User: The target is a DUF4304 domain-containing protein from Devosiaceae.

Target sequence: MTIPDALQTYVQRGIFKSFNAQPDQRKFDFVWLNRKRMHVHWNAGRNAIVFKDVLHNIPARSRHYREVRAYLKGRTSPDLPAHRRVDPDLFDLVCENHKSVVSVGLRLKSGSQGAAVRRLTALVHELFIYHHDRWPEYMYENFGSPLE

Starting minibinder: MESYEKRYFEKALKIIGMTLEELEKMPEEDLIEIVQQLVKELRNNGDPDFDIYVRFFVEIAFIIYTSKNPDLSDEEALEAYNEIMDEVEEVLQ

Modelled complex:
Amino acid sequence: MTIPDALQTYVQRGIFKSFNAQPDQRKFDFVWLNRKRMHVHWNAGRNAIVFKDVLHNIPARSRHYREVRAYLKGRTSPDLPAHRRVDPDLFDLVCENHKSVVSVGLRLKSGSQGAAVRRLTALVHELFIYHHDRWPEYMYENFGSPLE
Amino acid sequence: MESYEKRYFEKALKIIGMTLEELEKMPEEDLIEIVQQLVKELRNNGDPDFDIYVRFFVEIAFIIYTSKNPDLSDEEALEAYNEIMDEVEEVLQ
């Protein structure tokens, strides 16, 4: 299953809405979490899939960004259940901060493109759930999430 | 389960209206059917936390499955989780 085919599964299930794919099948956009338009880049040359700009307004030299990186690194732990774990034999984590905007991805090692889409899509959702709990004011201010 | 997920897990159980002990006693097919119906209802009602509850319904179903099928390998557990997730989410098509 290719990257585009795996993304189409979420489209068919109505999870990703307003889906667009560039003709070369390397860039995709769709509406998902918190009604945010997600941008996904597939770089076949680097063998990497990235959700671009998933979290904005996070300065690279902040405690917030340090916690994001620590959270993501923790997702490789062998103590996590298999369905929650980024297996380092299959993938490398990609985490980038460009002008206070965070992108998260996977570089495929021995992992398949289909498994990469499943794991990365779940990881982005897990990252948002983590933020709803740990950073509720940030989520209210930047994503419109209600304070609880 | 991770600490930051506990409140959503508990909310998902309350929506189901049953304890884990009660769910363990029912056939898997009945549990999946209940979860599928709840997923359709939450989508139709436009619940803003729909995606989160679907995730935790799948997690609950998976926990019940592993309690009845101990000693799964990591590969078997991942396959089972993905099958449960696909079965629950296919009703949204």

All structures and binding outcomes discussed here are computed rather than measured.

What does R7Q/L78K/N82D/L92K do to the binder?

Expert: Computed binding goes down sharply, so the starting design remains the parent sequence. There, binder Arg7 pairs with target Glu148, Leu78 rests against target Ala82 and His83, Asn82 meets target Arg118, and Leu92 grazes target Arg13. The variant cannot be placed reliably on the target, and no single replacement can be blamed.

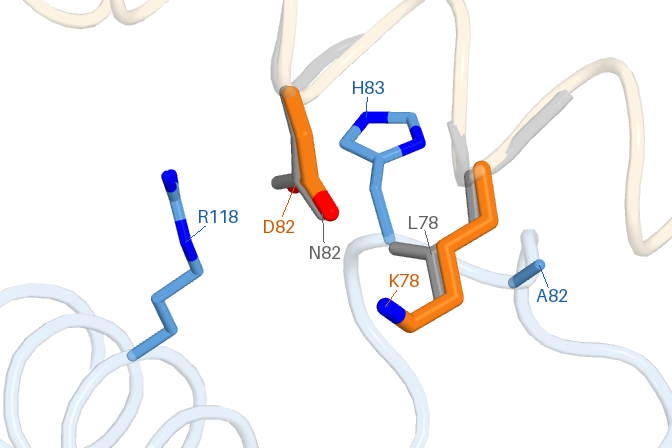
L78K and N82D overlaid on the parent's pose near target Ala82, His83 and Arg118, with old side chains gray, new ones orange and target residues blue. Dashes in these pictures mark polar contacts in a single prediction; the text follows the consensus of the predictions, so the two can differ.

User: What about E59K/F62Q/Y81H/E89I?

Expert: It is strongly disfavored by the calculation and is dropped. In the parent sequence, Glu59, Phe62 and Tyr81 gather around target His83, while Glu59 and Glu89 form salt bridges to target Arg84 and Arg13, respectively. The variant has no dependable bound structure. Lysine near target Arg84 could be repelled, though that effect is not isolated.

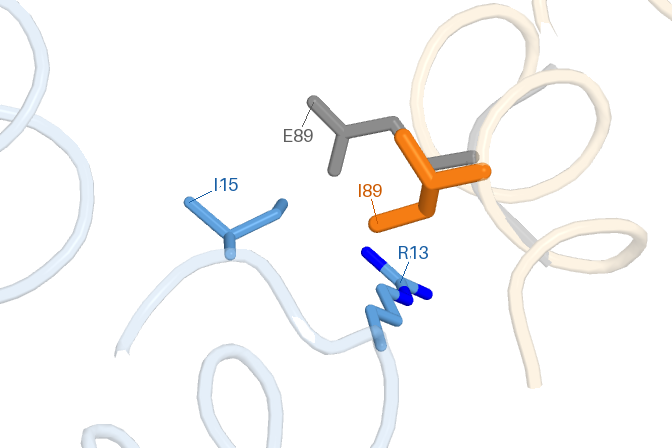
E89I overlaid on the parent's pose, with target Arg13 and Ile15.

User: And M85E alone?

Expert: Predicted affinity is higher, and this variant becomes the parent sequence. Met85, in the binder's fifth helix, hardly reaches target Arg118, whereas glutamate forms a salt bridge with it, the likely source of the gain. Elsewhere, binder Phe56 gains contact with target Ile129 and binder Leu92 with target Arg13, while binder Arg7 loses its salt bridge.

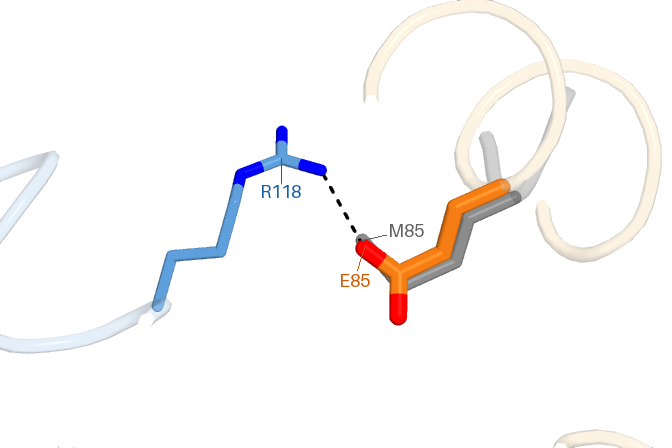
M85E beside target Arg118.

User: How does L92F fare?

Expert: It is predicted to weaken binding, so Leu92 stays. Both side chains lie against target Arg13 from the fifth helix, and the contacts do not explain the difference.

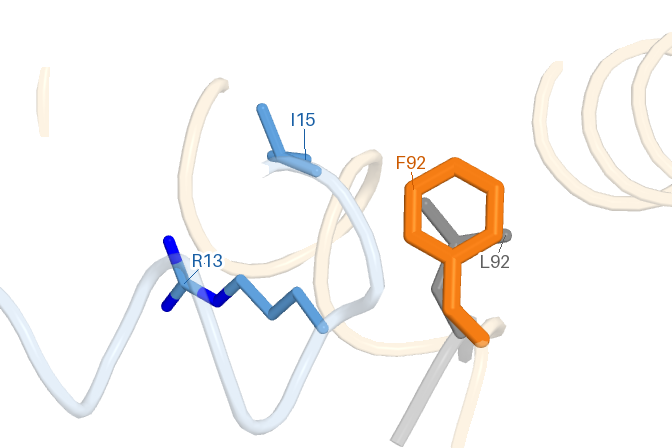
L92F with target Arg13 and Ile15.

User: What happens with F62Y?

Expert: Computed binding is essentially unchanged, and the parent sequence is kept. Either ring, on the binder's fourth helix, sits against target His83, so the added hydroxyl appears to offer little. Binder Phe56 and Asp74 lose their packing against target Ile129 and Ala82, respectively, without evident net cost.

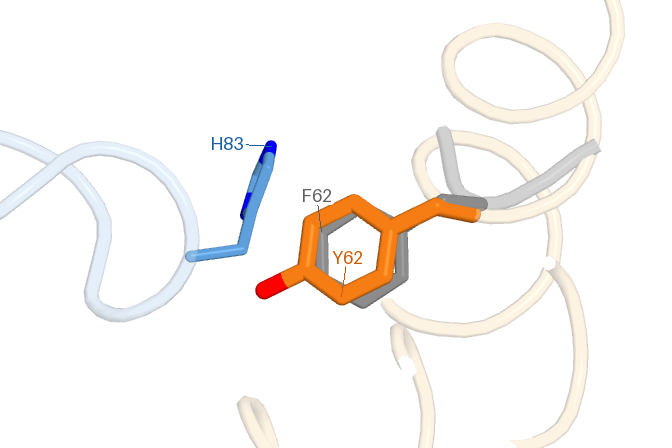
F62Y next to target His83.

User: And E59I?

Expert: Predicted affinity is far lower, so Glu59 is retained. From the fourth helix, this glutamate hydrogen-bonds to target His83 and pairs with target Arg84. Isoleucine's hydrocarbon side chain can do neither, and no trustworthy binding arrangement emerges. Because the replacement stands alone, it suggests that these polar interactions anchor the interface.

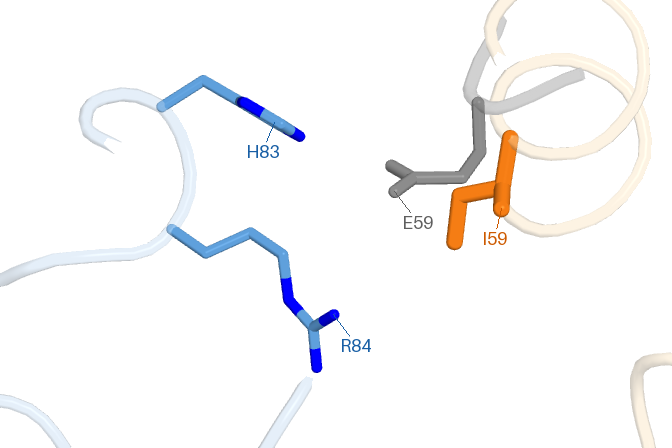
E59I with target His83 and Arg84.

User: What does E90D do?

Expert: It leaves predicted affinity about level and is not carried forward. Glu90, in the binder's fifth helix, only brushes target Arg13, while aspartate forms a salt bridge with it. That arginine already has acidic partners on the binder, which may be why another adds little.

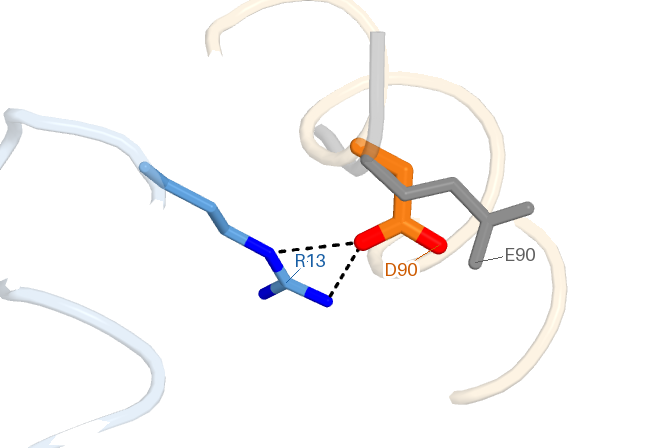
E90D beside target Arg13.

User: How about Y8Q/R55H/F62Y/Q93R?

Expert: Computed binding goes down a long way, and the parent sequence stands. Tyr8, in the binder's first helix, leans on target Ile129, but glutamine finds no lasting partner. Binder His55 touches target His125 and Ile129, giving up Arg55's salt bridge to target Glu126 and hydrogen bond to the backbone of target Ala122. Binder Tyr62 stays on target His83.

At the binder's tail, Gln93 rests on target Arg13, whereas Arg93 hydrogen-bonds to target Gln12 but brings a positive charge close to that arginine. Binder Glu2 also loses its salt bridges. Several of these changes could contribute.

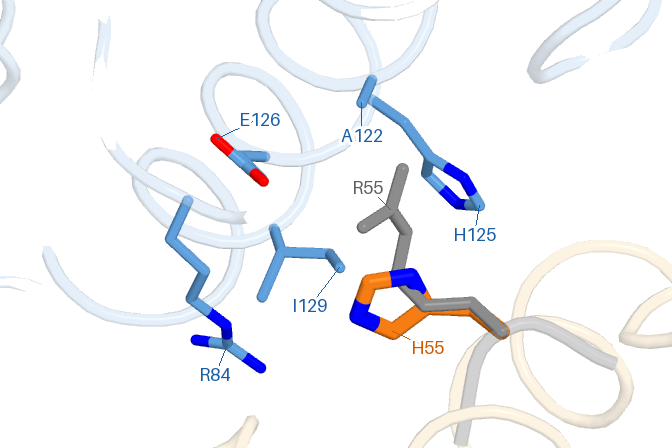
R55H among target Arg84, Ala122, His125, Glu126 and Ile129.

User: And Y8F/L78F/Y81Q/Q93M?

Expert: This variant is predicted to weaken binding greatly and is set aside. Binder Phe8 keeps target Ile129 and adds His132 and Asp133. Binder Phe78 and Gln81 still meet target His83, and binder Met93 touches target Gln12 as well as Arg13. The contacts do not account for the drop, and they show that touching more of the target need not improve a prediction.

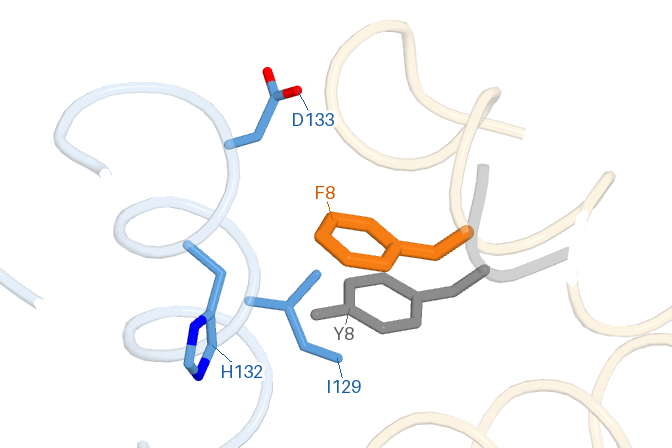
Y8F with target Ile129, His132 and Asp133.

User: What comes of E2S/R55H/F62Y/E89L?

Expert: Computed binding goes up, and all four replacements enter the parent sequence. Near the binder's N-terminus, Ser2 touches target Asp133 in place of Glu2's salt bridges to target Arg75 and Arg84. Binder Tyr4 shifts from target Tyr71 and Tyr130 toward His132 and Asp133. Binder Tyr62 remains against target His83, and Leu89 keeps contact with target Arg13 without the salt bridge.

In the fourth helix, Arg55 holds a positive charge near target Arg84, whereas the mostly neutral His55 hydrogen-bonds to it and lies against target His125 and Ile129. Relief of repulsion may help. However, R55H and F62Y also occur in the strongly disfavored Y8Q/R55H/F62Y/Q93R, so the credit belongs to the combination.

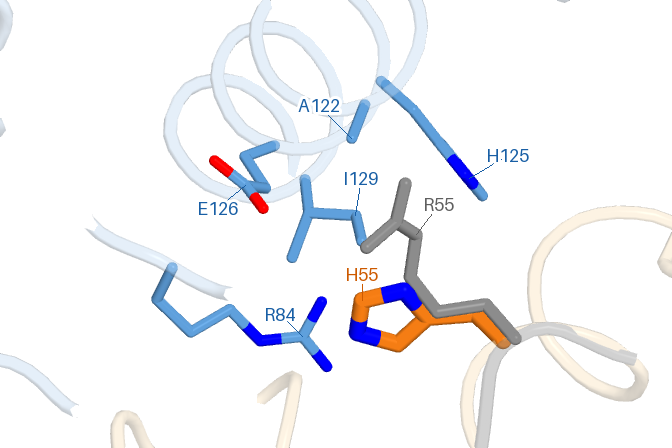
R55H with target Arg84, Ala122, His125, Glu126 and Ile129.

User: What about S2D/E59A/N82D/E85D?

Expert: The calculation strongly disfavors it, so nothing is adopted. No convincing complex is predicted. Alanine cannot reproduce binder Glu59's bonds to target His83 and Arg84, which fits the E59I result. Still, the other replacements may also matter, since they alter binder Ser2 at target Asp133, and binder Asn82 and Glu85 at target Arg118.

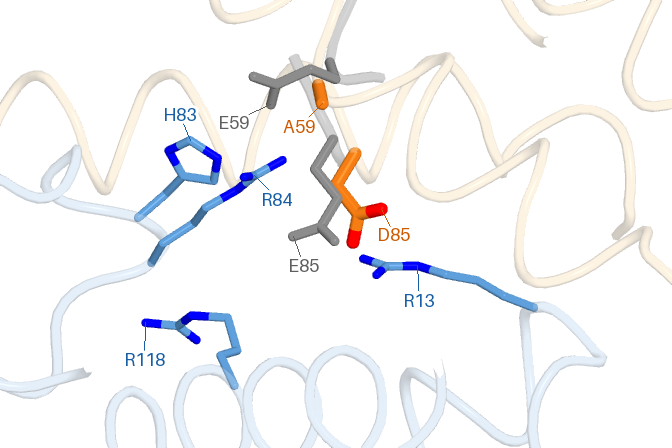
E59A and E85D with target Arg13, His83, Arg84 and Arg118.

User: How does E5M do?

Expert: Predicted affinity is lower, and Glu5 stays in the binder's first helix. Both side chains contact target Ile129, and the variant even gains a hydrogen bond from binder Arg43 to the backbone of target Arg13. These contacts leave the decline unexplained.

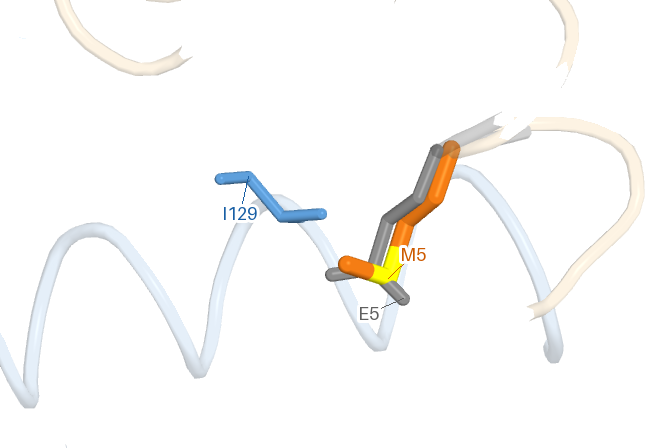
E5M beside target Ile129.

User: And D51L?

Expert: Computed binding holds roughly steady, so the parent sequence keeps Asp51. From the fourth helix, aspartate touches target Leu33, while leucine also reaches target Ile15 and Trp32. A nonpolar side chain looks suited to this hydrophobic patch, yet the wider contact brings no clear predicted benefit.

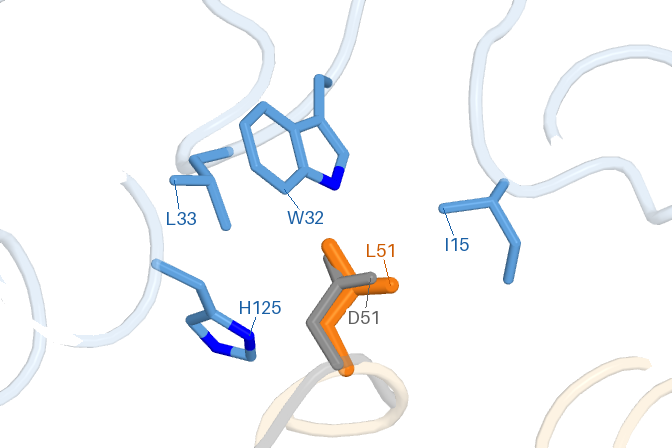
D51L with target Ile15, Trp32, Leu33 and His125.

User: What about D51Q?

Expert: Predicted affinity is again about the same, and Asp51 remains. Glutamine preserves the contact with target Leu33 and adds a hydrogen bond to target Trp32. The position seems to tolerate acidic, neutral polar and nonpolar side chains.

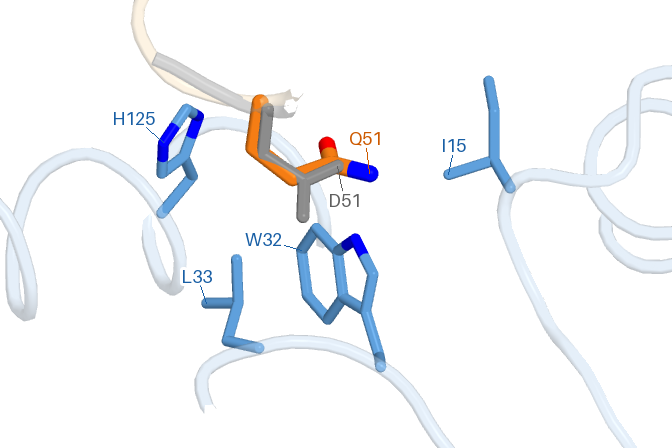
D51Q with target Ile15, Trp32, Leu33 and His125.

User: What does Y62K do?

Expert: It is predicted to weaken binding substantially, so Tyr62 is kept. Lysine still reaches target His83, but binder Asp74 loses contact with target Ala82. The neutral F62Y variant loses that contact too, so a likelier cause is the exchange of a flat aromatic ring for a flexible, positive side chain near the target's arginines.

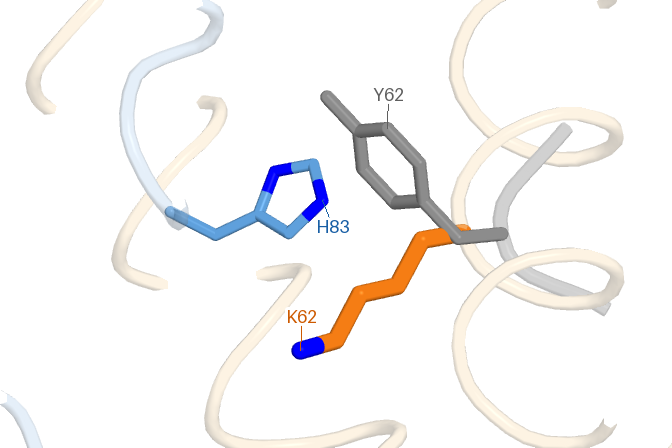
Y62K next to target His83.

User: Which design is best overall?

Expert: The one carrying E2S/R55H/F62Y/M85E/E89L, with a confidently modelled interface and far higher predicted affinity than the starting design.

Final sequence: MSSYEKRYFEKALKIIGMTLEELEKMPEEDLIEIVQQLVKELRNNGDPDFDIYVHFFVEIAYIIYTSKNPDLSDEEALEAYNEIEDEVLEVLQ

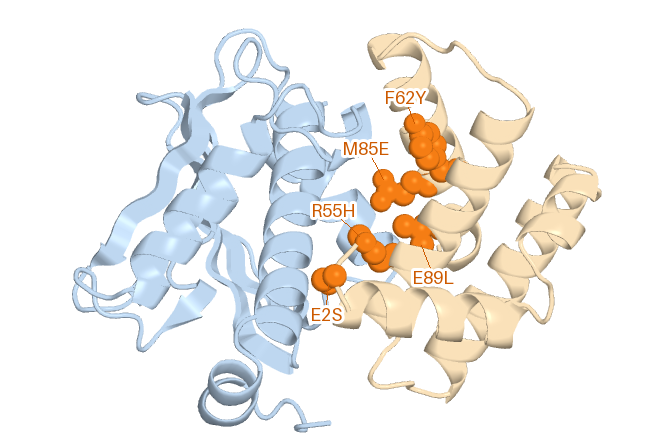
The whole final complex, with the target pale blue, the binder pale orange and side chains that differ from the start as orange spheres.

User: What does this target want from a binder?

Expert: The predictions favor well-placed acidic side chains facing its arginines, together with packing around target His83. The clearest evidence supports glutamate at binder position 59 for target His83 and Arg84, phenylalanine or tyrosine at 62 for target His83, and glutamate at 85 for target Arg118.

Other positions have support only from combined replacements or modelled contacts. Binder Leu78 and Tyr81 help enclose target His83, binder Asp74 pairs with target Arg85, and binder Asp86 bridges target Arg13 and Arg118. Binder Tyr4, Ile52 and His55 cover target Ile129, with His55 favored in the company of Ser2, Tyr62 and Leu89.

On the binder, the predictions argue against losing Glu59, and against lysine at 62, phenylalanine at 92 or methionine at 5. Changing Tyr8 and Gln93 calls for caution, though neither is tested alone. Positions 51 and 90 accept the replacements tried, but their extra contacts yield no clear gain in computed binding.